Designing a minibinder for an ArsR-type helix-turn-helix protein

The target is an HTH arsR-type domain-containing protein, and the chain shown may be just one domain of it. Its binding site is largely helical, with many nonpolar side chains, and takes in the C-terminal tail.

Target sequence: MKPRCCIDNKTLREVGRTAGLLKIIAEENRLKILCTLKVGERCACDIADDIGIPQNLASHHLKALKDERLIESRKEGVRVIYRINKKAVSKFNSLLNDFLQAYE

Starting binder, 66 residues in three helices: SLKELMEAAKEDPEVEKLAYEIAESLSKIVKFLEENGVADKAYVRRLSRIVENMSRDLEEIARARA

Predicted starting complex, target first:
């Protein structure tokens, strides 16, 4: 039996992490949310209205993006305000570019 | 690196599955960027070429794994 020495554990771990993040991002509503928040911070109801989906579905997607730290939130009175986590997005872009560089 | 991933996919079906998942995710992102015109066109073309190359290479791997 031939060991899996052609791809090391560090590289496989980075690939798995990259695949996971890409899968989270690669959803139409999540991409729309990211584009909306690129313009500026918004509450959940405004986000739902902007992209044309029910608020409970928007909240589901916002939770997924927040769990990955791609967006952040704060309370402002009775509203929860969401914004892009610029550092996390920049870090992911750097990782993705490094991952793709050798293939092209 | 993606190059290392695609080489490993030739030997390991679990790695091949991971490569398919990455290609699928990138394809969805490219489609969104093309349809909405919200990103730099050169960057979108670069991603599109990467997805096309992955799809071609994965088809070849699938045929060889008879």
């Amino acid at each position: 039996m031939k060991p899996r020495c052609c791809i090391d554990n560090k590289t496989l771990r980075e690939v798995g992490r990259t695949a996971g993040l890409l899968k989270i991002i690669a959803e139409e509503n999540r991409l729309k949310i990211l584009c909306t928040l690129k313009v500026g911070e918004r509450c959940a109801c405004d986000i739902a209205d902007d992209i044309g989906i029910p608020q409970n579905l928007a909240s589901h997607h916002l939770k997924a993006l927040k769990d990955e730290r791609l967006i952040e939130s704060r309370k402002e009175g009775v509203r929860v305000i969401y914004r892009i986590n610029k550092k996390a997005v920049s870090k992911f872009n750097s990782l993705l570019n490094d991952f793709l560089q050798a293939y092209e | 690196s993606l190059k290392e991933l695609m080489e490993a996919a030739k030997e390991d079906p679990e790695v091949e599955k991971l490569a398919y998942e990455i290609a699928e995710s990138l394809s969805k992102i490219v489609k969104f960027l093309e349809e909405n015109g919200v990103a730099d066109k050169a960057y979108v073309r670069r991603l599109s070429r990467i997805v096309e190359n992955m799809s071609r290479d994965l088809e070849e791997i699938a045929r060889a794994r008879a």

All structures and binding effects here are inferred by computation, not observed in experiments. Each design is made from the best one so far, called the baseline, and is compared with it.

Problem 1. The binder gets tryptophan in place of Phe32 in helix 2 and aspartate in place of Ile50 in helix 3. The phenylalanine rests on target Leu31, Lys32 and Cys35, the isoleucine on target Leu100. What follows?

Solution. Predicted affinity decreases. Tryptophan adds target Glu28 and aspartate stays against target Leu100, but the backbones of binder Asn53 and Met54 lose their hydrogen bonds to target Tyr103. Pressing a charge against leucine may be costly, although the bulkier ring could share the blame.

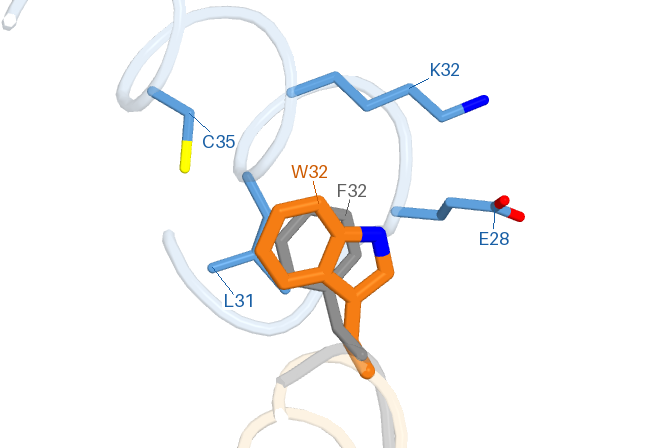
Tryptophan in place of Phe32, with the old side chain gray, the new one orange, and target Glu28, Leu31, Lys32 and Cys35 blue. Each close-up shows one of several predicted models, with close polar atoms joined by dashes; some don't hold up in repeat predictions, and the text doesn't count them.

Problem 2. Binder Tyr20 in helix 2 and Ala39 in a loop make no lasting target contact. What happens with arginine in place of Tyr20 and glycine in place of Ala39?

Solution. Predicted binding is improved, and this becomes the baseline. Neither new residue engages the target, but binder Val38 now meets target Cys35, and binder Tyr43 meets target Asn97. Glycine may let the loop settle differently, though its effect cannot be separated from arginine's.

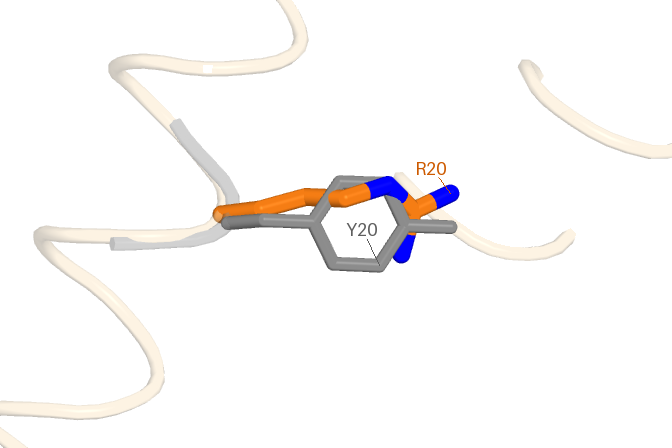
Arginine in place of Tyr20, with no target residue near enough to draw.

Problem 3. This design has tyrosine in place of Leu18 in helix 2 and leucine in place of Tyr43 in helix 3. Leu18 touches target Val15, while Tyr43 hydrogen-bonds to target Asn97. How does it fare?

Solution. The predicted effect is negative. Binder Tyr18 spreads across target Leu12, Val15 and Gly16, but Leu43 lets go of target Asn97. Leucine has no hydroxyl, and the missing hydrogen bond may outweigh the wider packing.

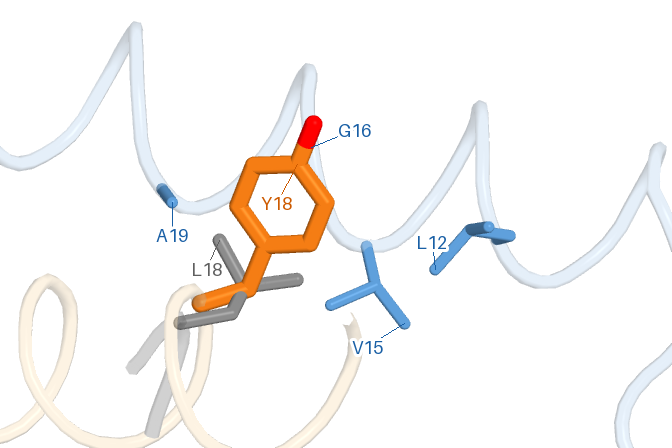
Tyrosine in place of Leu18, beside target Leu12, Val15, Gly16 and Ala19.

Problem 4. Binder Met6 in helix 1 leans on target Tyr103, and Asp57 in helix 3 hydrogen-bonds to it. What comes of leucine in place of Met6 and asparagine in place of Asp57?

Solution. Predicted binding is reduced. Leucine still reaches the tyrosine, but asparagine does not hold it, and the backbone bonds from binder Asn53 and Met54 disappear. A charged carboxylate may accept the tyrosine's hydrogen bond better than a neutral amide does.

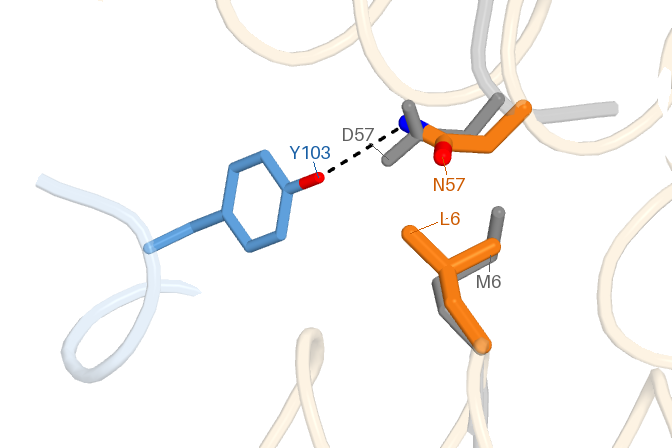
Leucine in place of Met6 and asparagine in place of Asp57, around target Tyr103.

Problem 5. Consider proline in place of Ser1, threonine in place of Ile22 and proline in place of Arg49. Ser1 grazes target Thr11 and Phe99, Ile22 in helix 2 sits against target Ala19 and Phe99, and Arg49 in helix 3 has no regular target partner. What is the result?

Solution. The combination is predicted to be severely damaging. Binder Pro1 meets target Val15 and Phe99, but Thr22 loses target Ala19, and the backbone bonds to target Tyr103 break. Proline probably distorts helix 3, and polar threonine may be a poor match for a nonpolar patch.

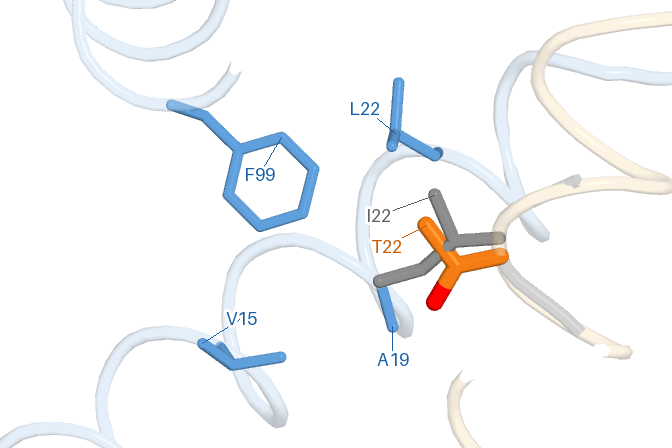
Threonine in place of Ile22, near target Val15, Ala19, Leu22 and Phe99.

Problem 6. Binder Leu26 in helix 2 contacts target Leu22, and Leu47 in helix 3 just brushes target Leu100. What does isoleucine in place of each do?

Solution. Predicted affinity decreases. Binder Ile26 keeps its partner and Ile47 settles onto target Leu100, yet the backbone bonds to target Tyr103 are lost. Isoleucine branches closer to the backbone than leucine and may nudge the helices out of position.

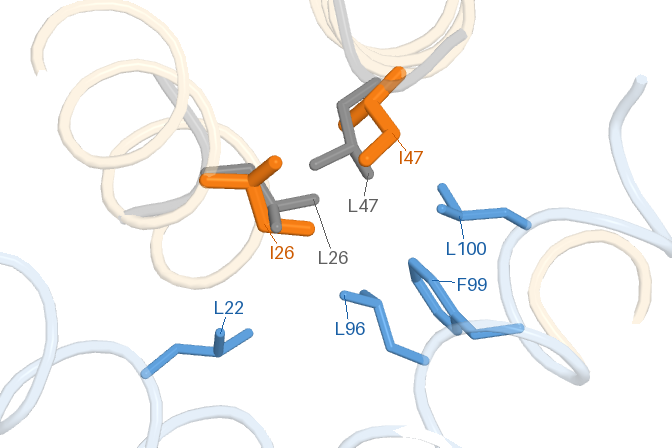
Isoleucine in place of Leu26 and Leu47, with target Leu22, Leu96, Phe99 and Leu100.

Problem 7. Take valine in place of Leu2, valine in place of Ile29 and alanine in place of Asp57. Leu2 in helix 1 nestles among target Phe99, Leu100 and Tyr103, bonding backbone to backbone with Phe99. Ile29 in helix 2 touches target Ala26, and Asp57 bonds to target Tyr103. How does this compare?

Solution. The predicted effect is negative. The valines keep the old contacts, but alanine hardly reaches target Tyr103, which also loses its bond to binder Met54. As in design 4, removing the aspartate is a plausible cause, though not an isolated one.

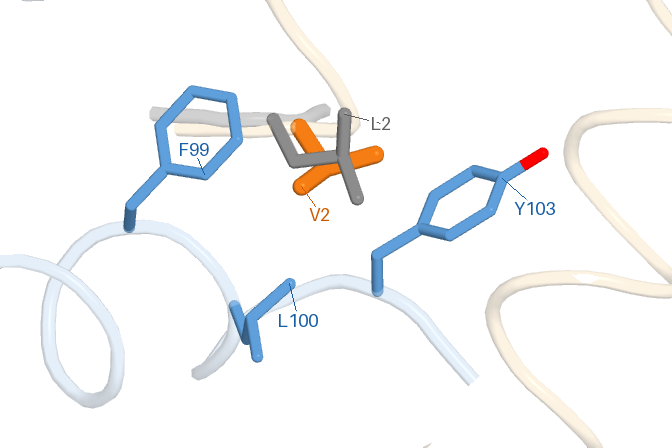
Valine in place of Leu2, among target Phe99, Leu100 and Tyr103.

Problem 8. Binder Glu11 in helix 1 has no persistent target contact, while Arg46 in helix 3 skims target Asn97, Leu100, Gln101 and Glu104. What about valine in place of Glu11 and tryptophan in place of Arg46?

Solution. The pair is predicted to be advantageous and is carried forward. Valine finds target Cys5 and tryptophan lies on target Leu100, although binder Ile50 leaves that leucine and Met54 loses its bond to target Tyr103. Burying more nonpolar surface may explain the gain, and either replacement could contribute.

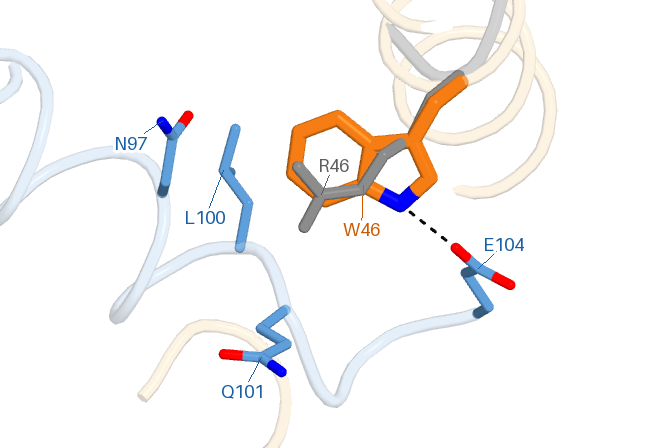
Tryptophan in place of Arg46, beside target Asn97, Leu100, Gln101 and Glu104.

Problem 9. Next come valine in place of Leu2 and isoleucine in place of Leu5, both in helix 1. Leu2 contacts target Phe99, Leu100 and Tyr103, and Leu5 contacts target Val15. Which way does the prediction go?

Solution. Predicted binding is reduced. Binder Val2 retains its partners and Ile5 adds target Ile7 and Phe99, while Val11 leaves target Cys5. These contacts do not clearly explain the decline, but both replacements suit a helix less well than leucine, which may matter.

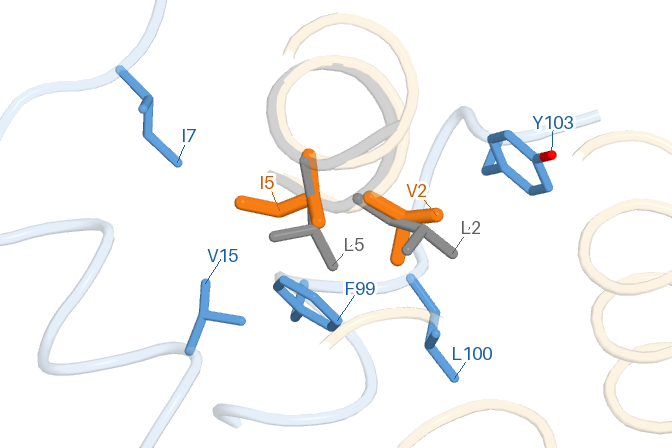
Valine in place of Leu2 and isoleucine in place of Leu5, with target Ile7, Val15, Phe99, Leu100 and Tyr103.

Problem 10. In helix 2, binder Leu18 now touches target Val15 and Gly16, and Ser25 touches target Leu22. What follows from phenylalanine in place of Leu18 and alanine in place of Ser25?

Solution. Predicted affinity decreases sharply. Phenylalanine adds target Leu12 and alanine adds target Lys23, while contacts with target Cys5 and Cys35 vanish. The rigid ring may fit awkwardly and disturb the edges of the interface, though the alanine could also be responsible.

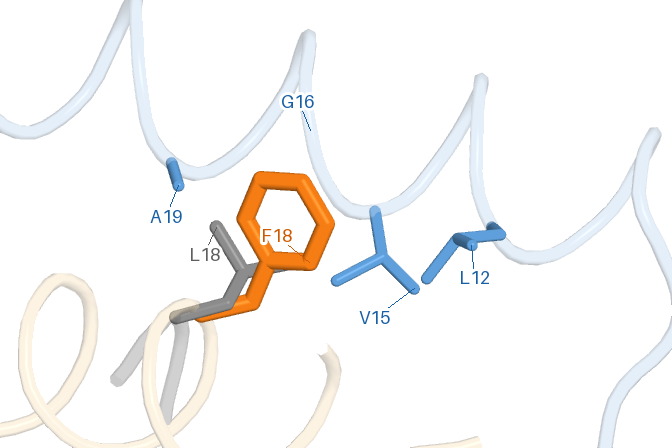
Phenylalanine in place of Leu18, facing target Leu12, Val15, Gly16 and Ala19.

Problem 11. This design has alanine in place of Val15 in helix 2, asparagine in place of Ser55 in helix 3 and glutamine in place of the terminal Ala66. Only the valine approaches the target, lightly touching its Leu12. What is the effect?

Solution. Predicted affinity increases, and all three replacements join the baseline. Alanine still only grazes target Leu12, and the others stay unengaged. Binder Met54 regains its bond to target Tyr103, while Val11 loses target Cys5. Alanine's preference for helices may help, but the contacts leave the cause open.

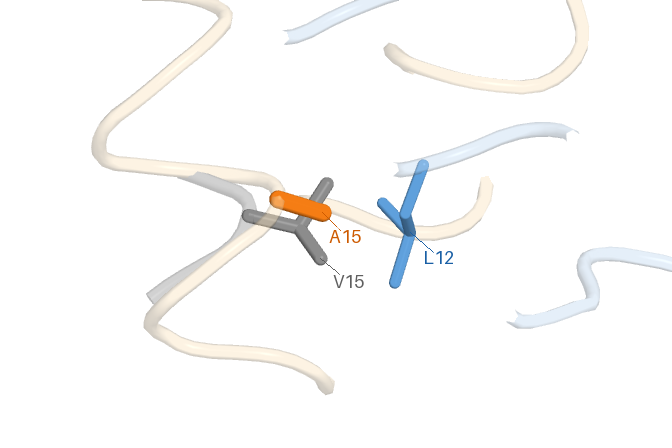
Alanine in place of binder Val15, near target Leu12.

Problem 12. Neither binder Pro13 in helix 2 nor Asn55 in helix 3 holds on to the target. What happens with leucine in place of Pro13 and serine in place of Asn55?

Solution. Predicted binding is essentially unchanged, so the baseline stays. The new residues make no lasting contact, but the binder shifts, reaching target Lys2 and Pro3 as its own Leu2 releases target Phe99 and Leu100. Gains and losses may roughly cancel.

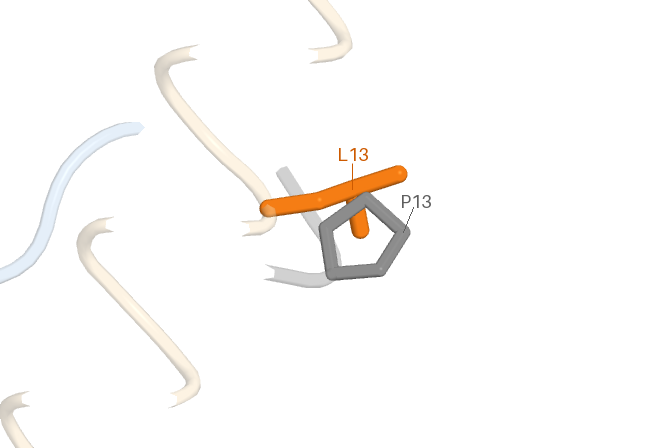
Leucine in place of Pro13, with no target residue close enough to show.

Problem 13. Suppose phenylalanine in place of Leu18 and alanine in place of Ser25 come with arginine in place of Trp46. Leu18 now contacts target Leu12, Val15 and Gly16, Ser25 contacts target Leu22, and Trp46 contacts target Leu100. How does this fare?

Solution. It is predicted to be damaging. Phenylalanine and alanine keep the same partners, arginine trades target Leu100 for a salt bridge with target Glu104, and binder Glu21 pairs with target Lys23. Such charge pairs, competing with water, may not offset the replacements shared with design 10.

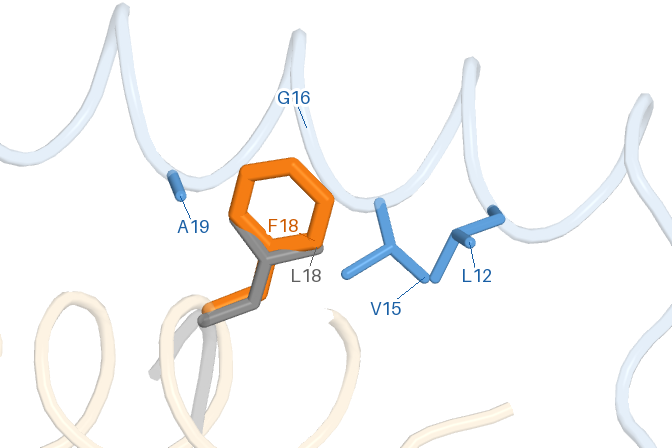
Phenylalanine in place of Leu18, alongside target Leu12, Val15, Gly16 and Ala19.

Problem 14. Consider asparagine in place of Asp12 in a loop, tyrosine in place of Leu33 in helix 2 and proline in place of Lys41 in helix 3. Asp12 brushes target Leu12, and the others lack regular target partners. What results?

Solution. The replacements are predicted to be tolerated, with little change, and are not kept. Asparagine skims target Ile7 and Leu12, the others remain unengaged, and binder Leu26 gains target Leu100. This proline sits near the start of its helix, where it probably disrupts less than the one at position 49.

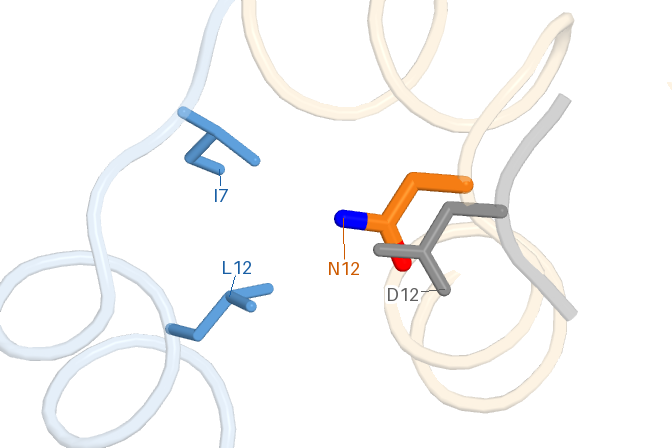
Asparagine in place of Asp12, near target Ile7 and Leu12.

Problem 15. The binder gets lysine in place of Ser1, tryptophan in place of Leu2 and glutamate in place of Trp46. Ser1 grazes target Phe99, Leu2 bonds to that residue's backbone and contacts target Phe99, Leu100 and Tyr103, and Trp46 covers target Leu100. What happens?

Solution. The predicted effect is strongly negative. Lysine forms a salt bridge with target Glu14. Binder Trp2 hydrogen-bonds to target Tyr103 but gives up target Leu100 and the backbone bond. Glutamate finds no partner, and binder Met6 and Tyr43 lose theirs. Uncovering target Leu100 from both sides is a likely contributor.

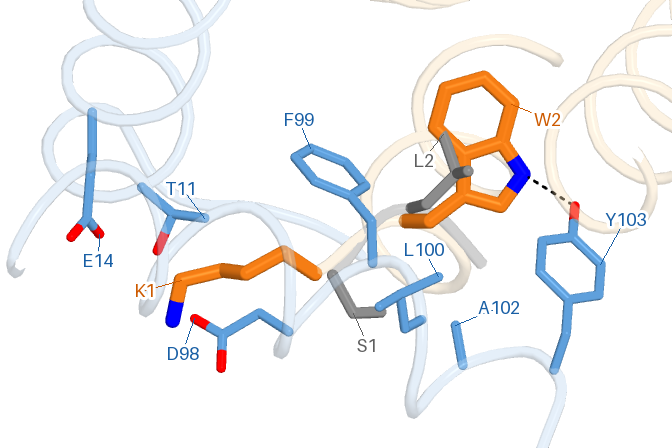
Tryptophan in place of Leu2 and lysine in place of Ser1, with target residues including Glu14, Phe99, Leu100 and Tyr103.

Problem 16. Take tryptophan in place of Leu2, methionine in place of Ala8 and isoleucine in place of Leu26. Leu2 sits among target Phe99, Leu100 and Tyr103, Ala8 in helix 1 touches target Ile7, and Leu26 touches target Leu22. How does this compare?

Solution. Predicted binding is reduced. Tryptophan keeps the backbone bond to target Phe99 and bonds to target Tyr103, but loses target Leu100, which isoleucine picks up. Methionine switches to target Leu12. Binder Met6 no longer rests on target Tyr103, and the backbone bonds to that tyrosine break, suggesting that the large ring displaces its usual partners.

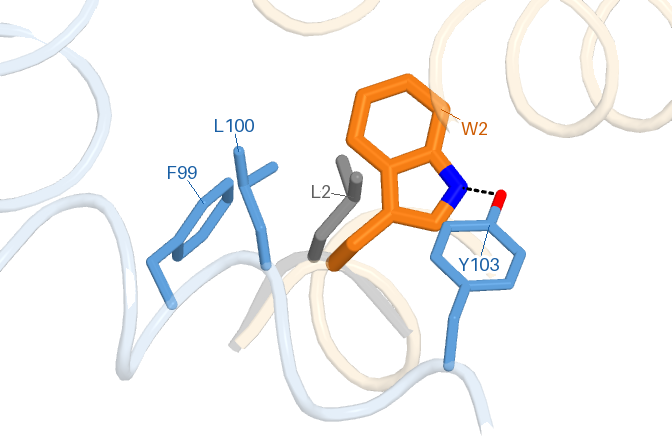
Tryptophan in place of Leu2, beside target Phe99, Leu100 and Tyr103.

The best overall is design 11, with a confidently modelled interface and predicted binding far better than at the start. It carries Arg20 and Gly39 from design 2, Val11 and Trp46 from design 8, and its own Ala15, Asn55 and Gln66.

Final sequence: SLKELMEAAKVDPEAEKLAREIAESLSKIVKFLEENGVGDKAYVRWLSRIVENMNRDLEEIARARQ

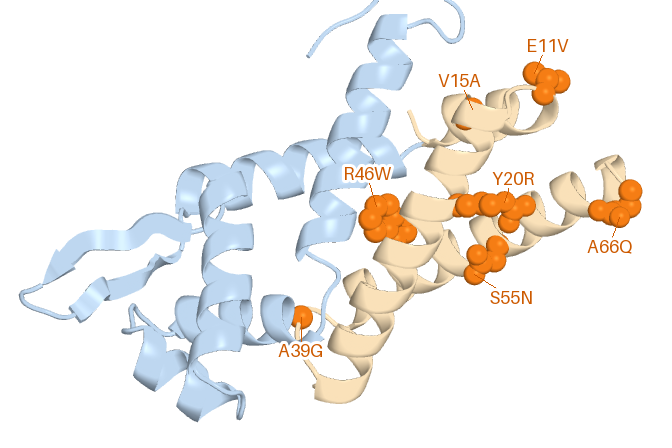
The final complex, with the target pale blue, the binder pale orange and side chains that differ from the start as orange spheres.

The predictions favor a mostly nonpolar binding face with well-placed hydrogen bonds. In helix 1, they favor leucine at position 2 against target Phe99, Leu100 and Tyr103, supported by binder Leu5, Met6 and Ala8, although the shifted design 12 fares about as well without some of these contacts. In helix 2, binder Leu18, Ile22, Leu26 and Ile29 supply aliphatic side chains along the target from Leu12 to Ala26, with the small Ser25 among them, and binder Phe32 reaches target Leu31, Lys32 and Cys35. In helix 3, the favored arrangement has Tyr43 bonding to target Asn97, Trp46 covering target Leu100, and the Asp57 carboxylate and the backbones of Asn53 and Met54 holding target Tyr103.

The predictions disfavor designs with aromatic rings at binder position 18, valine or tryptophan at 2, isoleucine at 26, threonine at 22, acids facing target Leu100, proline in the middle of helix 3, or no aspartate at 57. Because the replacements come in groups, each preference is an inference. Extra contacts alone do not ensure better predicted binding, and changes outside the interface can improve it.